Q: The target is the lactose-specific IIa component of the PTS system from Bacillota.

Target sequence: MSLIAGAGDSKSDSMEAIIAAKKGDFQAARDFIEKASASMEKTHEIQTQLIRDEMTGNSRETTLLMVHAQDHLCSAQLLRDLAIEFTDLYELVMKGREKE

Starting minibinder sequence: SDKEESVTFEIYMREGGKSFLARADVEITFKDDGTTTLNFDITLTDDDGKVVVLKETVTFDASGLSPENARFKAHFLARMISRQNTYDMVKANA

Predicted structure:
Amino acid sequence: MSLIAGAGDSKSDSMEAIIAAKKGDFQAARDFIEKASASMEKTHEIQTQLIRDEMTGNSRETTLLMVHAQDHLCSAQLLRDLAIEFTDLYELVMKGREKE
Amino acid sequence: SDKEESVTFEIYMREGGKSFLARADVEITFKDDGTTTLNFDITLTDDDGKVVVLKETVTFDASGLSPENARFKAHFLARMISRQNTYDMVKANA
Repeated sequence: MSLIAGAGDSKSDSMEAIIAAKKGDFQAARDFIEKASASMEKTHEIQTQLIRDEMTGNSRETTLLMVHAQDHLCSAQLLRDLAIEFTDLYELVMKGREKE
Repeated sequence: SDKEESVTFEIYMREGGKSFLARADVEITFKDDGTTTLNFDITLTDDDGKVVVLKETVTFDASGLSPENARFKAHFLARMISRQNTYDMVKANA
């Protein structure tokens, strides 16, 4: 699994979590967040190897690919964290509405 | 003589029902012997106020690089290693 593909999988599952939370399906939202987290774990294993390769190699073209991949990794991490926050917020709001 | 630069990264992460903020301070030294040293000082703070610190030094051979390429590689590695160390610290403390 490439770093960009793993980050993309996490982004997709993070968005599915938000969609599920908007519908009040918080179990599905948490399941999607768990999938996104698993993709992030695999992606970070790849990142560790890329760091080792960069420490021993010197290629500007390889470094540019890693820069692009880092943008995907950073955005994927942020989106997963926001999916957690949105899920928490929707759950809090909808539990309050259940008592109306 | 040796040249020094510094860079700081702030990284936020949620894990295990907790929020973490990392401040990674990196000092970059471009040494006269052709090596480049990165000194990491990473402080991780959770939402309970618990603080964890990681200090790490890495060195790579930059003697075959132009000054521009050495700077590029150093700043790129500073960012990559800071983010990976933060991720590892969060996973260990979540």

A: Every structure here, and every gain, loss or tie in binding, is computed rather than measured.

Q: The first round is L77P/M80F, in the binder's helix. L77 rests against target E54, and M80 against target Q47, I51 and Q70. Does predicted binding drop?

A: Yes, it drops sharply, and the variant cannot be placed reliably on the target. Proline probably disrupts the helix, though the bulky phenylalanine may also contribute.

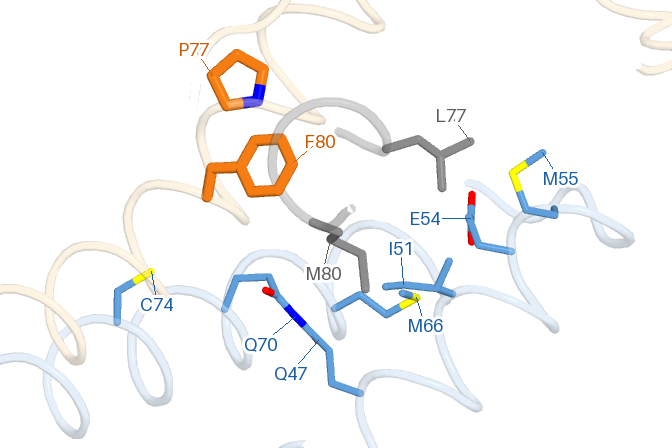
L77P/M80F laid onto the earlier pose near target Q47, I51, E54 and Q70, with old side chains gray, new ones orange and target residues blue. Only one of the repeated predictions is pictured each time, with dashes for its possible hydrogen bonds; the text counts only contacts that most of the models share.

Q: In the same helix, F72 touches target V67 and R83 touches target C74. Is F72M/R83N a stronger binder than the parent sequence?

A: Yes, it is predicted to be stronger, and it becomes the parent sequence. M72 only grazes target T62, while N83 hydrogen-bonds to target Q47. Binder F76 and R79 gain hydrogen bonds to target Q70, and binder Y12 meets target D81. Smaller side chains may let the helix settle better, but neither swap can be credited alone.

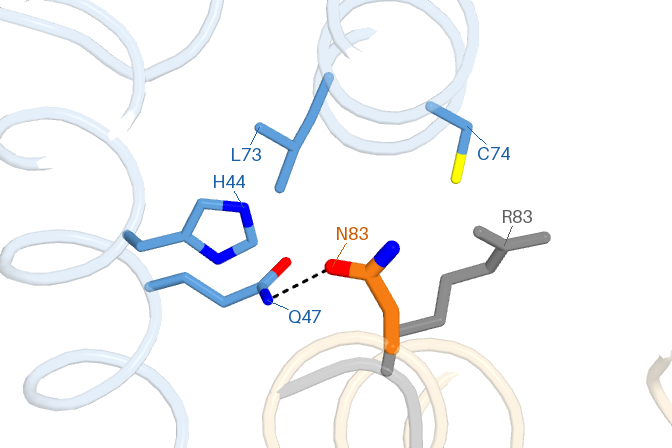
R83N beside target H44, Q47, L73 and C74.

Q: E15, on the binder's first strand, forms a salt bridge with target R80. Does E15L bind more tightly or more loosely?

A: Much more loosely, by prediction. Leucine hardly reaches R80, and binder Y12 loses its contacts with target D81 and E85. Binder K91 gains a salt bridge to target E41, but the original charge pair seems important for holding the strand in place.

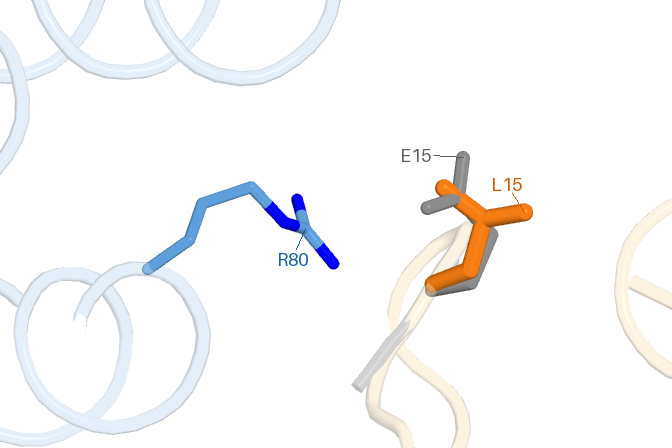
E15L beside target R80.

Q: Y87, on the binder's helix, lies against target H44. Would binding be better or worse after Y87W?

A: Far worse, as modelled. Tryptophan touches target M40, E41, H44 and Q77, while binder N83 loses its hydrogen bond to target Q47. The larger ring may gain its contacts by nudging the helix out of position.

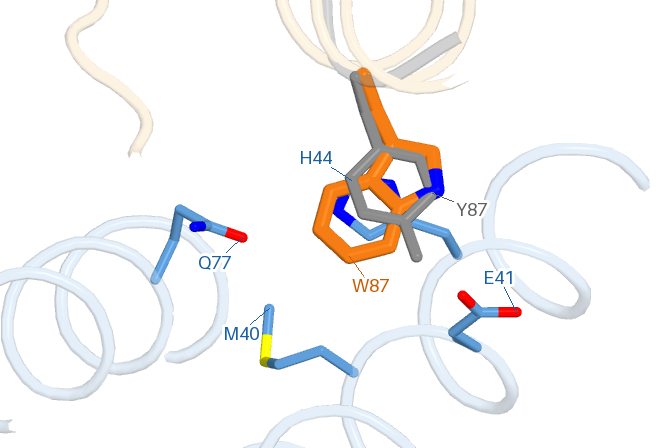
Y87W among target M40, E41, H44 and Q77.

Q: Binder K73 makes a salt bridge with target E54, and binder L77 touches target E54 and M55. Judge K73G/L77F: does binding drop?

A: Yes, predicted binding drops steeply, with no dependable bound arrangement. Glycine removes the charge and tends to loosen helices, and phenylalanine may crowd its neighbours. Either could be responsible.

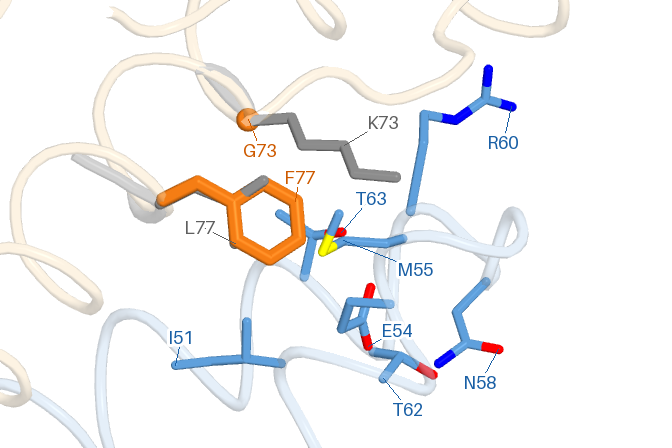
K73G/L77F near target I51, E54, M55 and N58.

Q: Binder N83 hydrogen-bonds to target Q47. Is N83F stronger than the parent sequence?

A: No, it is predicted to be weaker. The ring contacts target H44, L73, C74 and Q77, but the Q47 bond goes, as does one between binder Q84 and target T48. Added contacts, here and elsewhere, apparently do not make up for the changed fit.

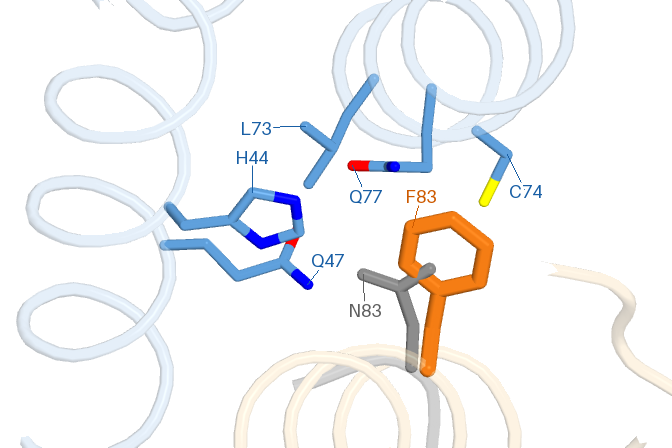
N83F among target H44, Q47, L73, C74 and Q77.

Q: R14, on the binder's first strand, has backbone hydrogen bonds to target R80 and D81, touches target I84, and forms salt bridges with target E85 and D88. Binder Y87 meets target H44. Does R14K/Y87Q bind more tightly or more loosely?

A: Much more loosely, the prediction says. Lysine keeps most of those contacts but misses D88, and glutamine still touches H44. Binder R79, N83 and Q84 lose hydrogen bonds to target Q70, Q47 and H44, though Q84 picks up the H44 backbone. Losing either the salt bridge or the aromatic ring could explain the decline.

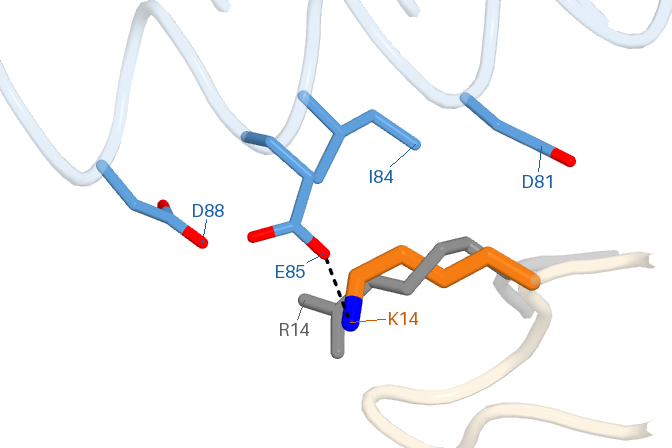
R14K beside target D81, I84, E85 and D88.

Q: Binder L77 sits against target E54 and M55. Would L77H alone bind better or worse?

A: Far worse is the prediction, and no trustworthy complex emerges. A polar ring probably suits the surface by M55 less well than leucine does. Losing leucine may therefore also have hurt the paired swaps at this position.

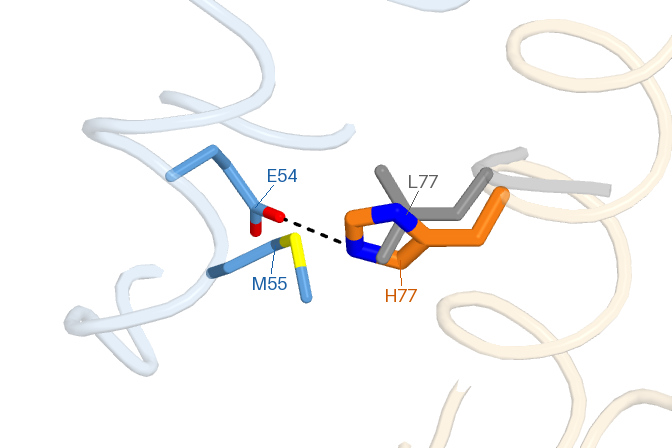
L77H beside target E54 and M55.

Q: Binder F76 touches target T62, M66, V67 and Q70, with a backbone hydrogen bond to Q70, and binder N83 bonds to target Q47. Does binding drop with F76L/N83W?

A: No, it is expected to hold about steady, and the parent sequence stays. Leucine keeps M66 and V67, while tryptophan lies against target C74 and Q77. Binder K73 loses its salt bridge to target E54. Both swaps could be neutral, or they could cancel.

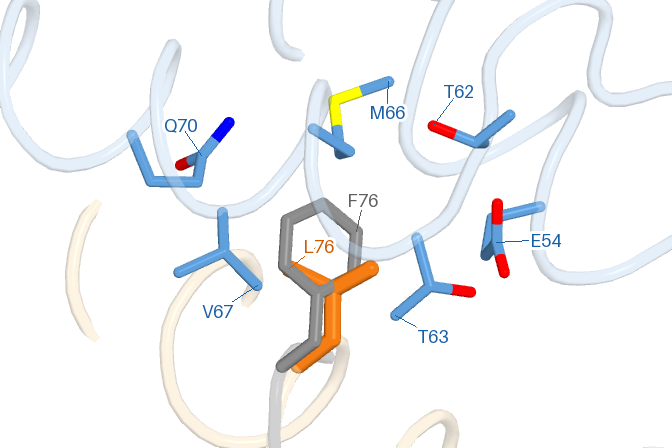
F76L near target T62, M66, V67 and Q70.

Q: Binder R14 pairs with target E85 and D88, and binder N83 with target Q47. Is R14S/N83M a stronger binder?

A: No, it is computed to be far weaker, and its placement is uncertain. Short, neutral serine cannot replace arginine's salt bridges, a plausible cause, although methionine also gives up asparagine's polar group.

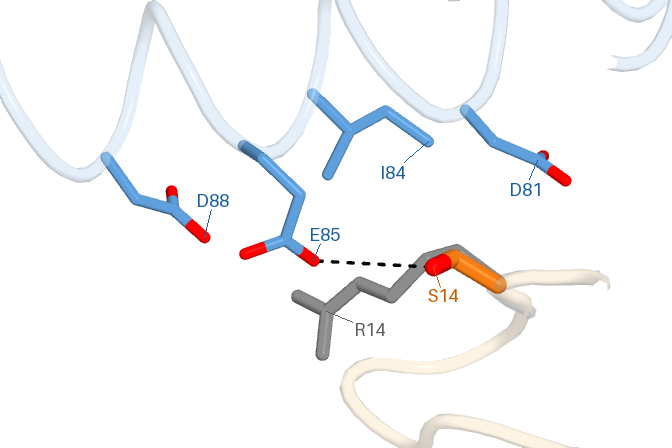
R14S near target D81, I84, E85 and D88.

Q: Y87Q by itself changes the binder's contact with target H44. Does it bind more tightly or more loosely?

A: Much more loosely, as computed. Glutamine still touches H44, but binder R79 loses its hydrogen bond to target Q70. This swap could account for the R14K/Y87Q result, leaving lysine's effect unknown. Since tryptophan also fares badly, the site seems to prefer a ring of tyrosine's size.

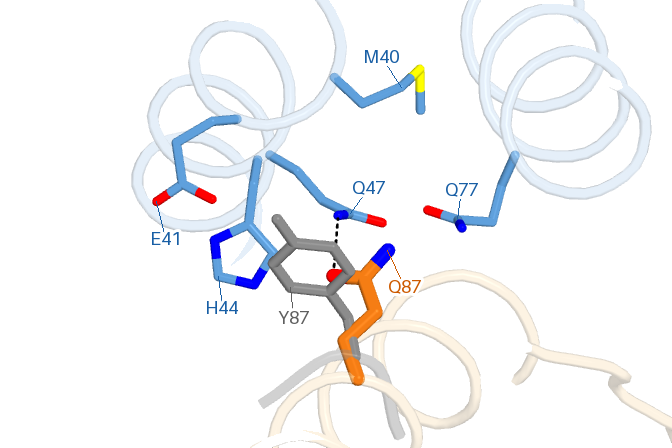
Y87Q among target M40, E41, H44, Q47 and Q77.

Q: Binder K73 forms a salt bridge with target E54. Binder R79 forms another with target D71 and hydrogen-bonds to target Q70. Would K73E/R79T bind better or worse?

A: Far worse, by prediction, with no reliable docking arrangement. Both positive charges facing acidic partners are gone, and glutamate may repel E54. Their separate costs are unresolved.

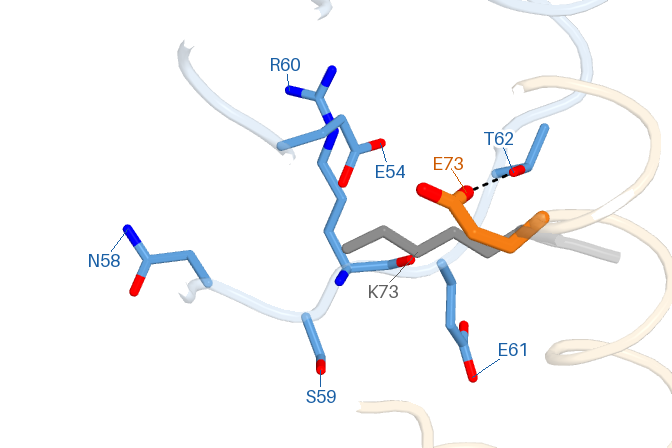
K73E near target E54, N58, R60 and E61.

Q: F60, on the binder's fourth strand, touches target M55, and N69, on its helix, hydrogen-bonds to target E61. Judge F60M/N69K: does binding drop?

A: Yes, modelled binding drops. M60 only brushes target E54, and K69 scarcely meets E61 despite their opposite charges. Binder Y12 also loses target D81 and E85. Two flexible side chains may simply sit less securely than those they replace.

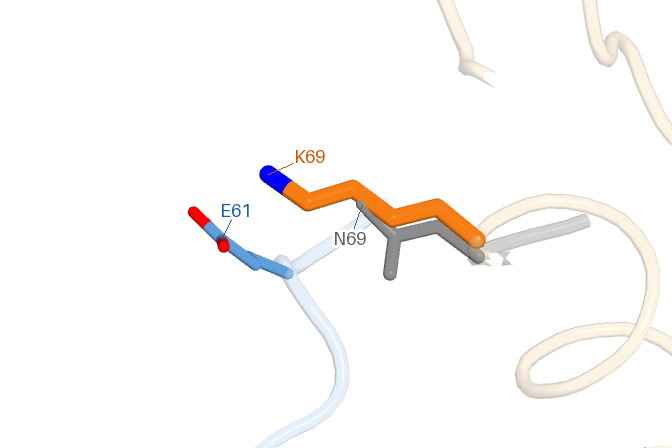
N69K beside target E61.

Q: L65, in a binder loop, touches target E61, and binder M80 touches target Q47 and I51. Is L65S/M80I stronger than the parent sequence?

A: No, far weaker in the prediction. Serine makes no lasting contact, while isoleucine touches target Q47, I51 and Q70. Binder Y12 again loses its contacts, and binder F76 its backbone bond to Q70. The lost loop contact or isoleucine's branching close to the helix backbone could be at fault.

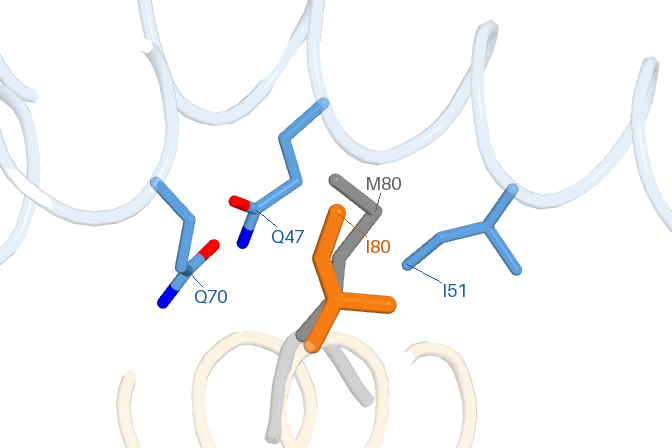
M80I beside target Q47, I51 and Q70.

Q: Binder F76 still lies against target T62, M66, V67 and Q70. Does F76L alone bind more tightly or more loosely?

A: More tightly, as predicted, and it becomes the parent sequence. Leucine contacts target E54, T63, M66 and V67. Binder M72, R79 and M80 gain contacts with target T63, D71 and M66, respectively. Some polar links go, including binder N83's to target Q47, so a closer fit seems to outweigh them. N83W probably cancels this benefit in the earlier pairing.

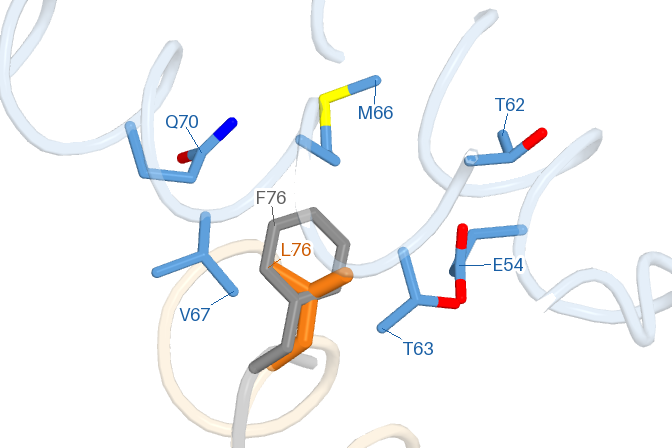
F76L among target E54, T63, M66 and V67.

Q: Y12, on the binder's first strand, touches target D81 and hydrogen-bonds to target E85. Binder M80 now reaches target Q47, L50, I51, M66 and Q70. Would Y12F/M80L bind better or worse?

A: Far worse, as modelled. Without the hydroxyl, F12 loses the E85 bond and only skims D81. Leucine keeps methionine's partners except L50. Either the hydroxyl or methionine's reach may matter, or both.

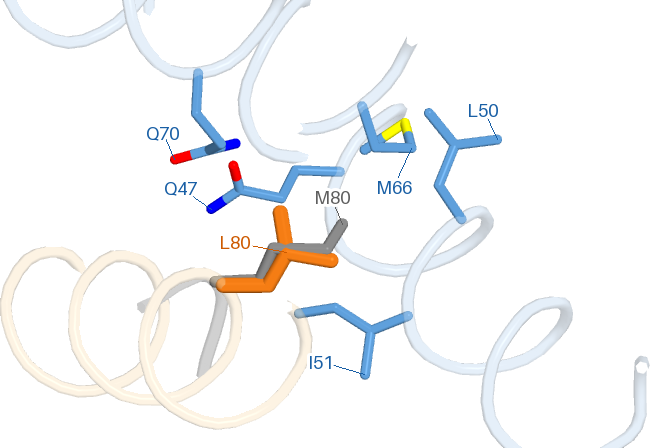
M80L among target Q47, L50, I51, M66 and Q70.

Q: M13, on that same strand, touches target Q77. Binder R79 touches target Q70 and forms a salt bridge with target D71. Does binding drop with M13D/R79W?

A: Yes, it is predicted to drop. Aspartate pairs with target R80 but sits near the like charge of target D81. Tryptophan hydrogen-bonds to Q70 and touches target C74, giving up the D71 bridge. Repulsion and the lost bridge may outweigh the new bonds.

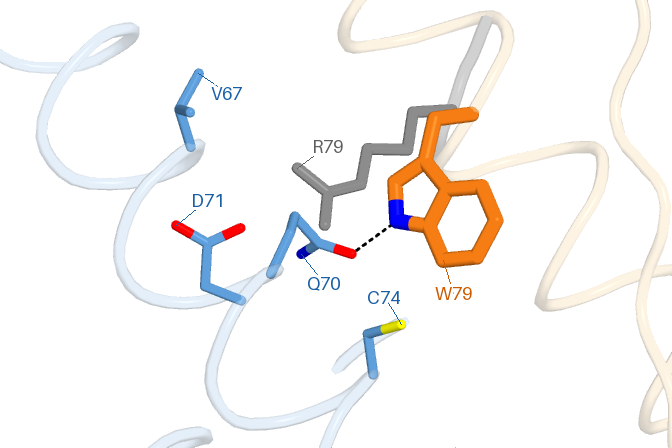
R79W near target V67, Q70, D71 and C74.

Q: Binder K73 now hydrogen-bonds to the backbone of target E54, M55 and G57, and leans on M55. Is K73R a stronger binder?

A: No, it is predicted to be about equivalent, so lysine stays. Arginine instead touches E54 and forms a salt bridge with it, apparently trading one useful polar arrangement for another.

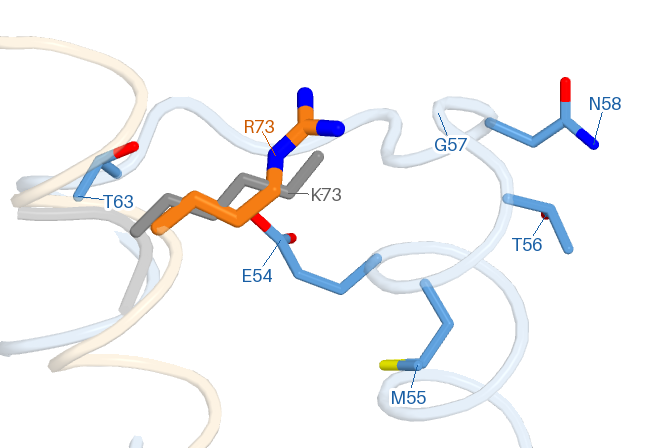
K73R near target E54, M55 and G57.

Q: Which design ranks best overall?

A: The one carrying F72M/F76L/R83N, predicted to bind far better than the start, with a confidently modelled interface.

Its sequence: SDKEESVTFEIYMREGGKSFLARADVEITFKDDGTTTLNFDITLTDDDGKVVVLKETVTFDASGLSPENARMKAHLLARMISNQNTYDMVKANA

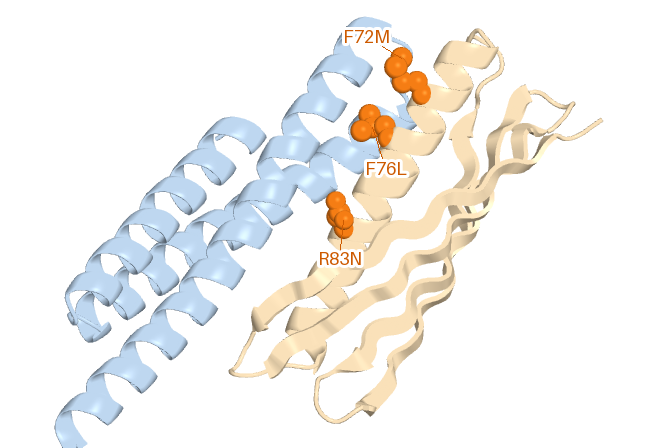
The whole final complex, with the target pale blue, the binder pale orange and the side chains changed by F72M/F76L/R83N as orange spheres.

Q: What does this target want from a binder?

A: The predictions favor a binder helix with moderately sized hydrophobic side chains: L76 against target M66 and V67, L77 against target M55, and M80 reaching target L50 and I51. Binder V58, F60 and I81 extend that patch. They also favor tyrosine at binder 87 and the neighbouring Q84 against target H44, a small polar asparagine at 83 together with methionine at 72, lysine or arginine at 73 near target E54, and arginine at 79 facing target D71.

On the binder's first strand, they favor E15 opposite target R80, R14 opposite target E85 and D88, and Y12 bonding to target E85. Support is firmest at binder 15, 76, 77, 83 and 87, where single swaps change the outcome; the other preferences rest mostly on paired swaps or contacts alone.

The predictions argue against removing charge partners, putting proline or glycine in the helix, making binder 77 polar, replacing Y87, or placing a large ring at 83. Extra contacts from a bulkier side chain do not by themselves mean better predicted binding.